# Fitting a nanobody to a CarD family regulator

The target is a CarD family transcriptional regulator from Lachnospiraceae, possibly a single domain of it: MFQIGDYVVKPATGVCRVENILHLDLSKADKNRLYYLLIPSDHAGEKIYVPVDSSAIKIRKAMTKEEAEALIRKIPQIEETWIRNDKEREQQYKTVIRSGEPESLIGMIKSLYLRKKRRLESGKKNTTIDEHYYRQAENQLYAELGIALGKNQEDVFGLIAEACRA

The starting binder is a 122-residue nanobody: QVQLVESGGGSAQPGGSLRLSCAVSGSIYADSYMGWFRQAPGKQRELVARINNEDGSTNYADSVKGRFTISRDNGWNTVYLQSNSLKPEDSAVYYCNVQIDLDDDDTIYDYWGQGTQVTVSS

Residues are numbered sequentially along each chain, not by an antibody scheme. Every structure and every effect on binding here is computed, not measured.

The site centres on a target strand running from Glu46 to Pro51, flanked by Lys10, Tyr35 and several loops. The binder's CDR3 lies along this strand, pairing backbone to backbone with Lys47 and Tyr49. CDR1 and CDR2 face the target loop that carries Leu26, Ser27 and Lys28. Each round edits the working design, the best so far, and is compared with it.

## The Lys28 loop and the middle of CDR3

Round 1 changes aspartate 31 to tryptophan in CDR1. Is this variant predicted to bind better or worse?

Result: Neither, it is about the same, and the edit is not kept. Asp31 has a backbone hydrogen bond with the target's Lys28, whereas Trp31 finds no stable partner. The binder's Ile108 also loses its packing against Lys28 and Tyr35. The contacts don't explain why these losses are tolerated.

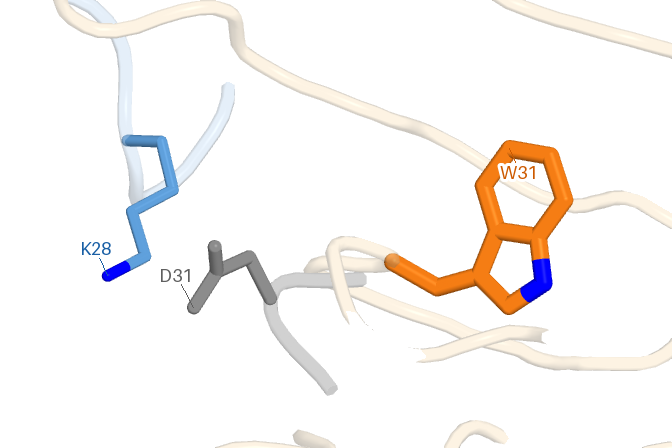
Aspartate 31 to tryptophan beside Lys28, with the old side chain gray, the new one orange and target residues blue. Throughout, dashed lines are the polar contacts of just the one model drawn; the text goes by what most predictions agree on, which may be fewer bonds.

Round 2 changes asparagine 52 to aspartate in CDR2 and aspartate 106 to glycine in CDR3. Should we expect the pair to enhance affinity, reduce it or be neutral?

Result: Predicted affinity is enhanced, and both edits enter the working design. Asn52 has no lasting contact, but Asp52 forms a salt bridge with the target's Lys28. Gly106 gives up a salt bridge to the target's Arg33 and only grazes the surface. Either the new charge pairing or glycine's flexibility could be responsible.

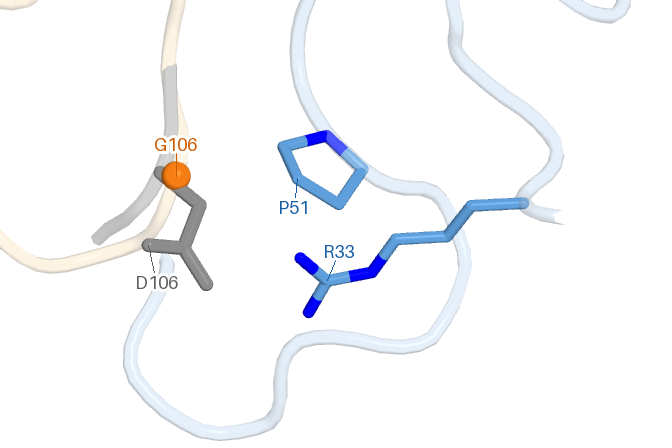
Aspartate 106 to glycine, near the target's Arg33 and Pro51.

Round 3 changes aspartate 103 to proline and aspartate 105 to proline, both in CDR3. Which way, if any, does predicted binding move?

Result: Downward, and the pair is dropped. Asp103 forms a salt bridge with the target's Lys10, while Asp105 brushes Arg33, Pro51 and Ser54. The variant cannot be placed reliably on the target. Prolines restrict the backbone, so they may keep this loop from settling.

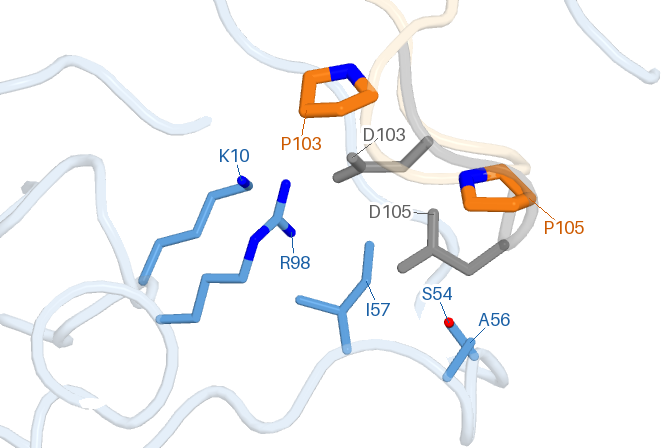
Aspartate 103 to proline and aspartate 105 to proline, with the target's Lys10, Ser54 and Ile57.

## CDR3 along the target strand

Round 4 changes threonine 107 to isoleucine and tyrosine 111 to histidine in CDR3. Does the model rate this better or worse than the working design?

Result: Worse; predicted binding drops, so neither edit stays. Thr107 makes only glancing contacts, whereas Ile107 packs against the target's Val50 and Ile57. His111 rests on the target's Glu46, as tyrosine does. Elsewhere, the binder's Asp103 loses its bridge to Lys10. New hydrophobic packing does not guarantee a gain, though neither edit can be blamed individually.

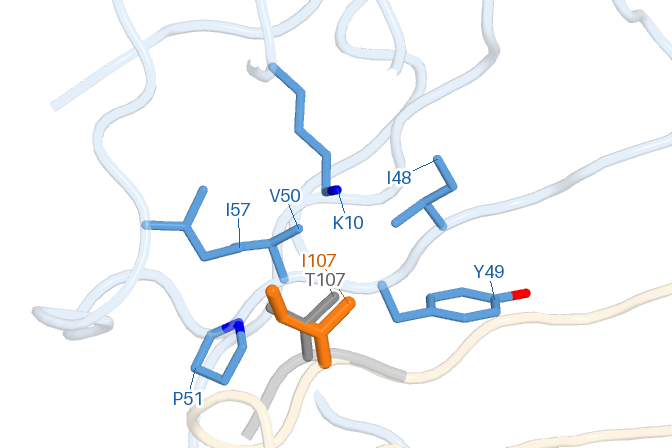
Threonine 107 to isoleucine, beside the target's Val50 and Ile57.

Round 5 changes tyrosine 111 to arginine in CDR3. Is the modelled effect affinity-enhancing, affinity-reducing or neutral?

Result: Neutral in the model, and tyrosine stays. Arg111 keeps the packing against the target's Glu46 and adds a salt bridge to it. The charges match, but the cost of pulling them out of water may cancel the benefit.

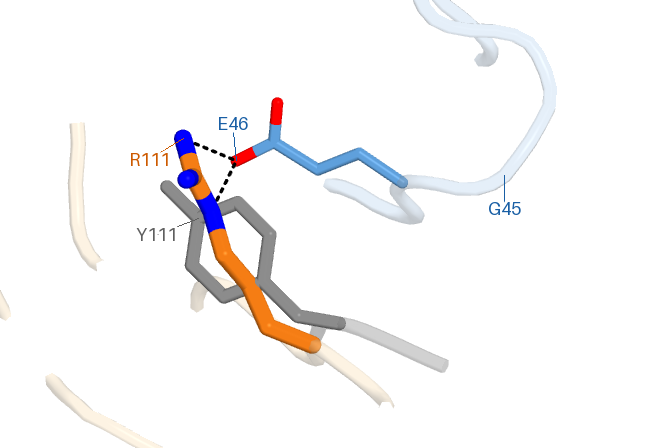
Tyrosine 111 to arginine, next to the target's Gly45 and Glu46.

## The CDR loops around Lys28 and Lys10

Round 6 changes aspartate 52 to tyrosine in CDR2 and aspartate 103 to isoleucine in CDR3. In which direction is binding expected to shift?

Result: No clear shift is predicted, and the working design stands. Tyr52 replaces the salt bridge to the target's Lys28 with packing, while Ile103 loses the bridge to Lys10 and gains nothing steady. The binder's Glu54 also lets go of Lys28, and Gln99 of Leu26. These salt bridges seem replaceable, perhaps because a ring can lie against lysine's hydrocarbon stem.

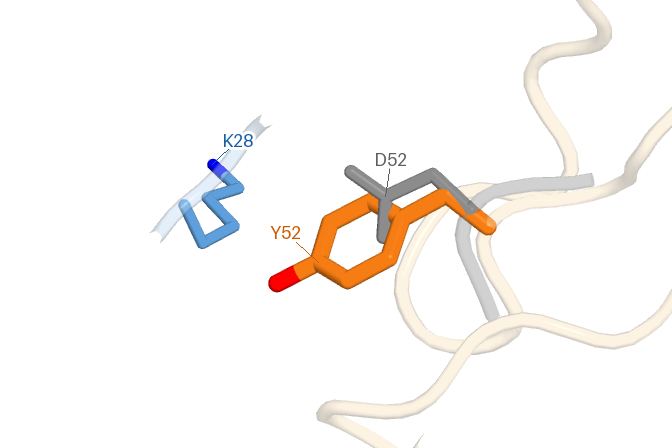
Aspartate 52 to tyrosine, beside the target's Lys28.

Round 7 changes aspartate 31 to glutamate in CDR1 and threonine 107 to tyrosine in CDR3. Would we expect stronger or weaker binding?

Result: Predicted binding is far weaker, and both edits are discarded. In the working design, Asp31 just grazes the target's Lys28 and Thr107 sits lightly over Ile48 to Pro51. The variant has no dependable binding position. Tyrosine may be too bulky beside the strand, although the glutamate could contribute.

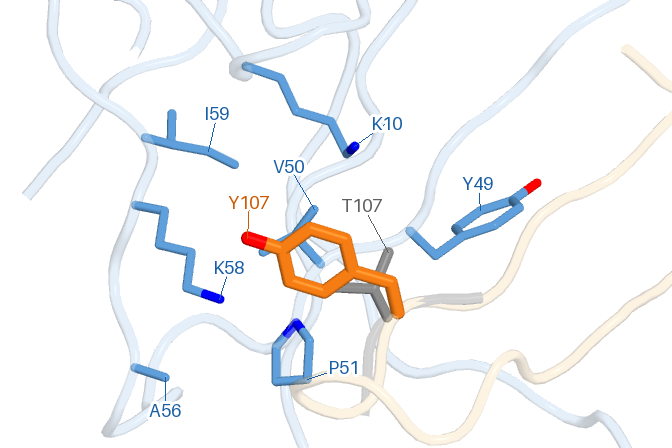
Threonine 107 to tyrosine, with the target's Lys10, Tyr49, Val50 and Pro51.

Round 8 changes tyrosine 33 to valine in CDR1, plus aspartate 105 to asparagine, threonine 107 to aspartate and tyrosine 111 to tryptophan in CDR3. How should their predicted effect on affinity be classed?

Result: Strongly affinity-reducing in the model, so none is kept. Tyr33 hydrogen-bonds to the target's Ser27 and packs against Ser27 and Lys28, Tyr111 leans on Glu46, and Asp105 and Thr107 touch only lightly. The variant's placement is too uncertain to read new contacts. Losing the ring at 33 and putting a charge near the target's Val50 are both plausible costs.

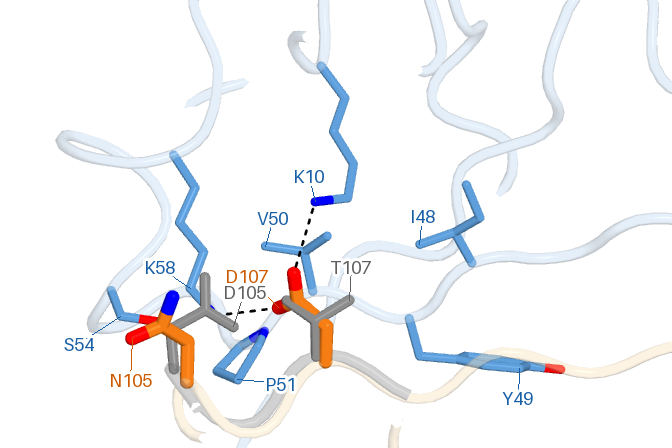
Threonine 107 to aspartate and aspartate 105 to asparagine, near the target's Val50, Pro51 and Ser54.

Round 9 changes threonine 107 to alanine, tyrosine 109 to arginine, aspartate 110 to glycine and tyrosine 111 to histidine, all in CDR3. Does computed binding go up, go down or hold?

Result: It falls steeply, and the set is rejected. Tyr109 hydrogen-bonds to the target's Lys10 and packs on Ile48, while Asp110 pairs with the backbone of Lys47. Their neighbours at 107 and 111 lie along the same strand. No convincing complex emerges after the edits. Arginine may be repelled by Lys10, and glycine may loosen the strand pairing.

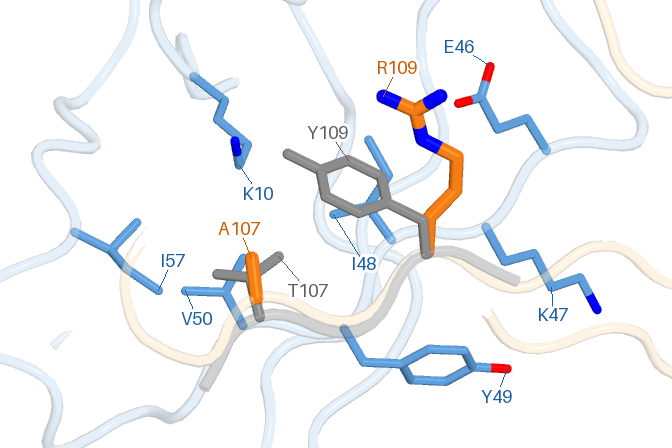
Tyrosine 109 to arginine and threonine 107 to alanine, with the target's Lys10, Ile48 and Val50.

Round 10 changes tyrosine 33 to proline in CDR1, plus aspartate 103 to glutamine, aspartate 105 to threonine and tyrosine 109 to methionine in CDR3. Is the variant predicted to beat the working design?

Result: No, predicted binding is far worse, and nothing carries forward. The edits remove the tyrosines that hydrogen-bond to the target's Ser27 and Lys10, along with Asp103's salt bridge and Asp105's lightly touching side chain. The model cannot dock the variant with confidence. Neither proline nor methionine offers a ring with a hydroxyl, which may matter, but no edit is isolated.

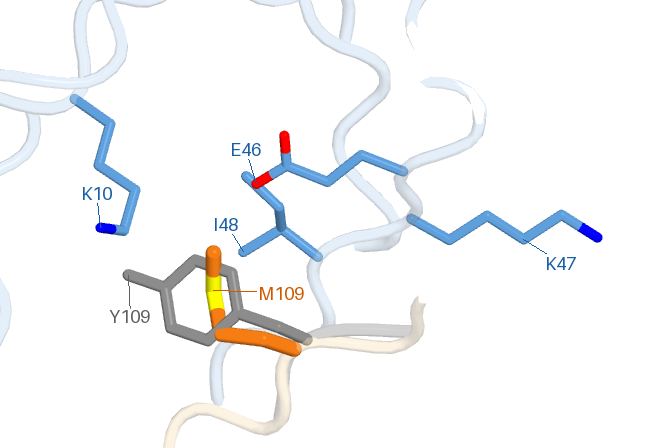
Tyrosine 109 to methionine, near the target's Lys10 and Ile48.

## Around Tyr49, Leu26 and Ile57

Round 11 changes tyrosine 29 to threonine in CDR1 and aspartate 110 to glutamate in CDR3. Is the expected effect on affinity positive, negative or neutral?

Result: Positive; predicted affinity rises, and both edits are adopted. Position 29 has no steady contact before or after. Glu110 keeps the backbone bond to the target's Lys47 and the packing on Tyr49, and trades packing on Lys47 for a hydrogen bond to Tyr49. Its longer reach is a plausible explanation, though Thr29 could help indirectly.

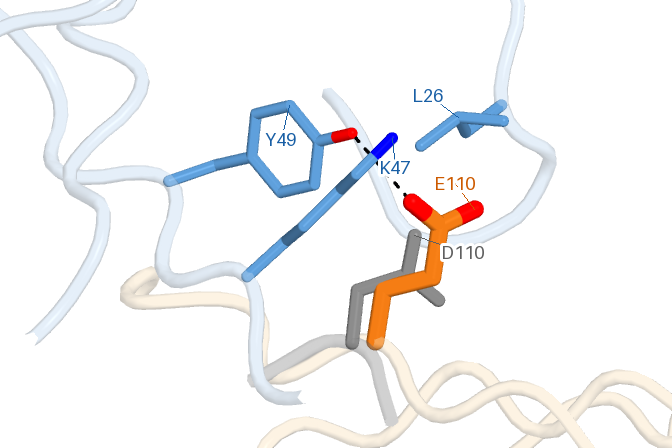
Aspartate 110 to glutamate, with the target's Leu26, Lys47 and Tyr49.

Round 12 changes aspartate 101 to phenylalanine in CDR3. Where does predicted binding go?

Result: Upward, and Phe101 joins the working design. Asp101 has no stable partner, whereas the ring packs against the target's Lys28, probably covering its hydrocarbon stem. In the binder's framework, Gln1 gains a hydrogen bond to His43 and Trp112 packs on Lys47, while CDR1's Tyr33 loses its packing on Ser27. This gain belongs to a single edit.

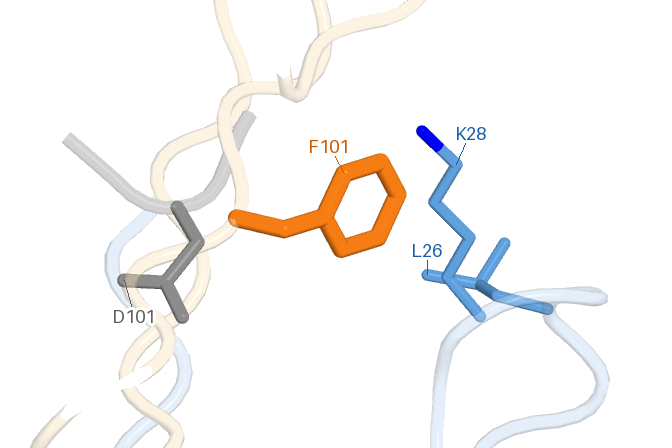
Aspartate 101 to phenylalanine, beside the target's Leu26 and Lys28.

Round 13 changes aspartate 31 to asparagine in CDR1, plus glutamine 99 to isoleucine, aspartate 105 to threonine and threonine 107 to valine in CDR3. Is this modelled as a better or worse binder?

Result: Better; predicted binding improves, and all four are kept. Asp31, by now salt-bridged to the target's Lys28, gives way to a hydrogen-bonding asparagine. Ile99 and Thr105 keep their predecessors' packing on the target's Leu26 and Ile57, respectively. Val107 turns light contact into packing on Val50 and Ile57, and the binder's Phe101 now reaches Leu26. Less polar side chains plausibly suit these hydrophobic patches, but the credit is shared.

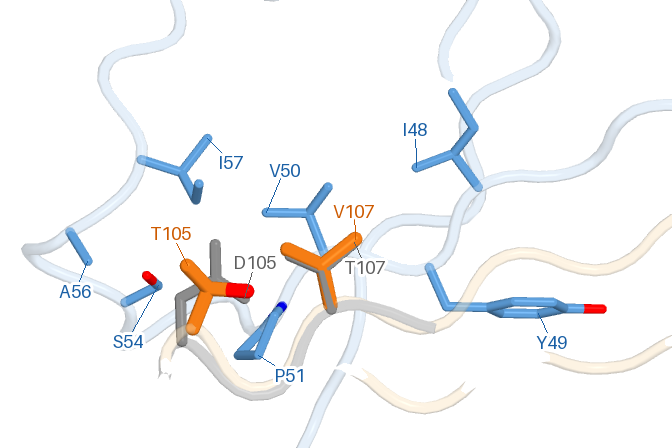
Threonine 107 to valine and aspartate 105 to threonine, near the target's Val50 and Ile57.

## Glu46 and Tyr35

Round 14 changes tyrosine 111 to leucine in CDR3. Does the prediction class it as enhancing, reducing or neutral?

Result: Neutral for predicted affinity, so tyrosine remains. Tyr111 now hydrogen-bonds to the target's Glu46 as well as packing on it. Leucine keeps only the packing, while the binder's Glu110 regains its packing on Lys47. As in round 5, a polar bond to Glu46 seems to count for little.

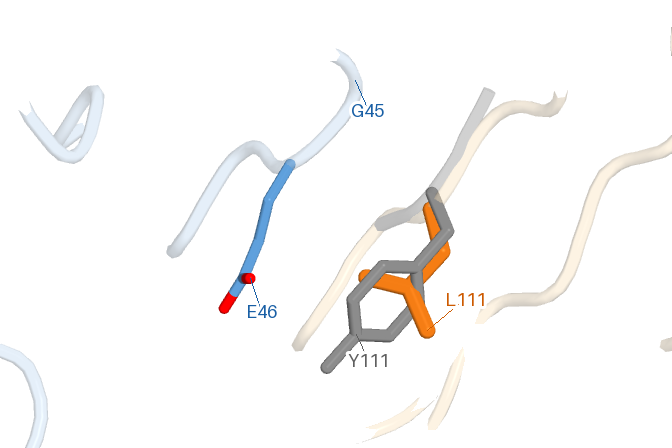
Tyrosine 111 to leucine, next to the target's Gly45 and Glu46.

Round 15 changes isoleucine 108 to arginine in CDR3. What is the direction of any predicted change?

Result: Downward; predicted binding deteriorates, and isoleucine stays. Ile108 packs against the target's Tyr35 and Tyr49. Arg108 keeps the packing and backbone pairing with Tyr49 and hydrogen-bonds to Lys28's backbone, but loses Tyr35. This aromatic patch appears to prefer a compact hydrophobic partner.

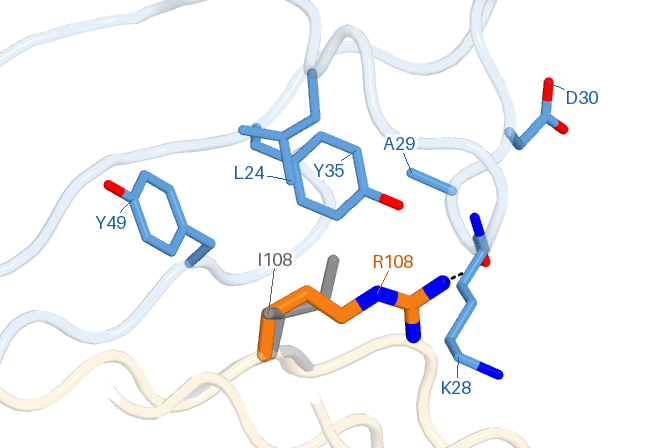
Isoleucine 108 to arginine, with the target's Lys28, Tyr35 and Tyr49.

## What this target wants from a binder

The best design combines rounds 2, 11, 12 and 13, and is predicted to bind far better than the start, with a confidently modelled interface: QVQLVESGGGSAQPGGSLRLSCAVSGSITANSYMGWFRQAPGKQRELVARIDNEDGSTNYADSVKGRFTISRDNGWNTVYLQSNSLKPEDSAVYYCNVIIFLDDTGVIYEYWGQGTQVTVSS

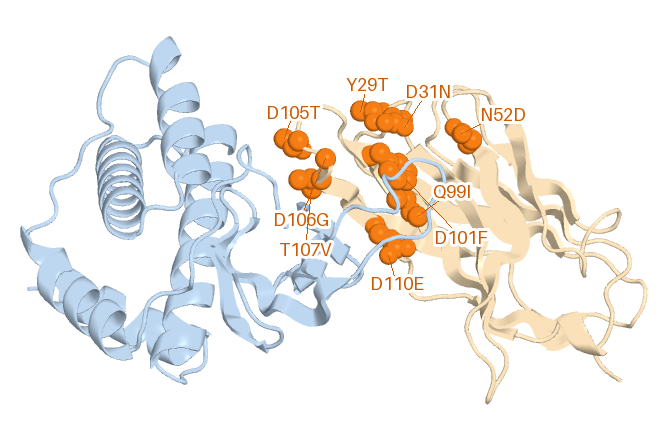
The final complex, with the target pale blue, the binder pale orange and the side chains that differ from the start as orange spheres.

The predictions favor a CDR3 that pairs with the backbone of the target's Lys47 and Tyr49 and covers the hydrophobic surface nearby. Single edits support an aromatic ring at binder position 101, against the target's Leu26 and Lys28, and isoleucine at 108, against Tyr35 and Tyr49. Combined edits point to isoleucine at 99, threonine at 105, glycine at 106, valine at 107 and glutamate at 110.

The target's Lys28 is well served by the binder's Asn31, Asp52 and Glu54, though the salt bridges look negotiable. Binder position 111 accepts tyrosine, arginine or leucine about equally.

The predictions argue against arginine at 108 and paired prolines at 103 and 105. They also favor keeping the binder's Tyr33 and Tyr109 and avoiding bulk or charge at 107. Every variant that departed from this last advice fared poorly, although always with other edits alongside.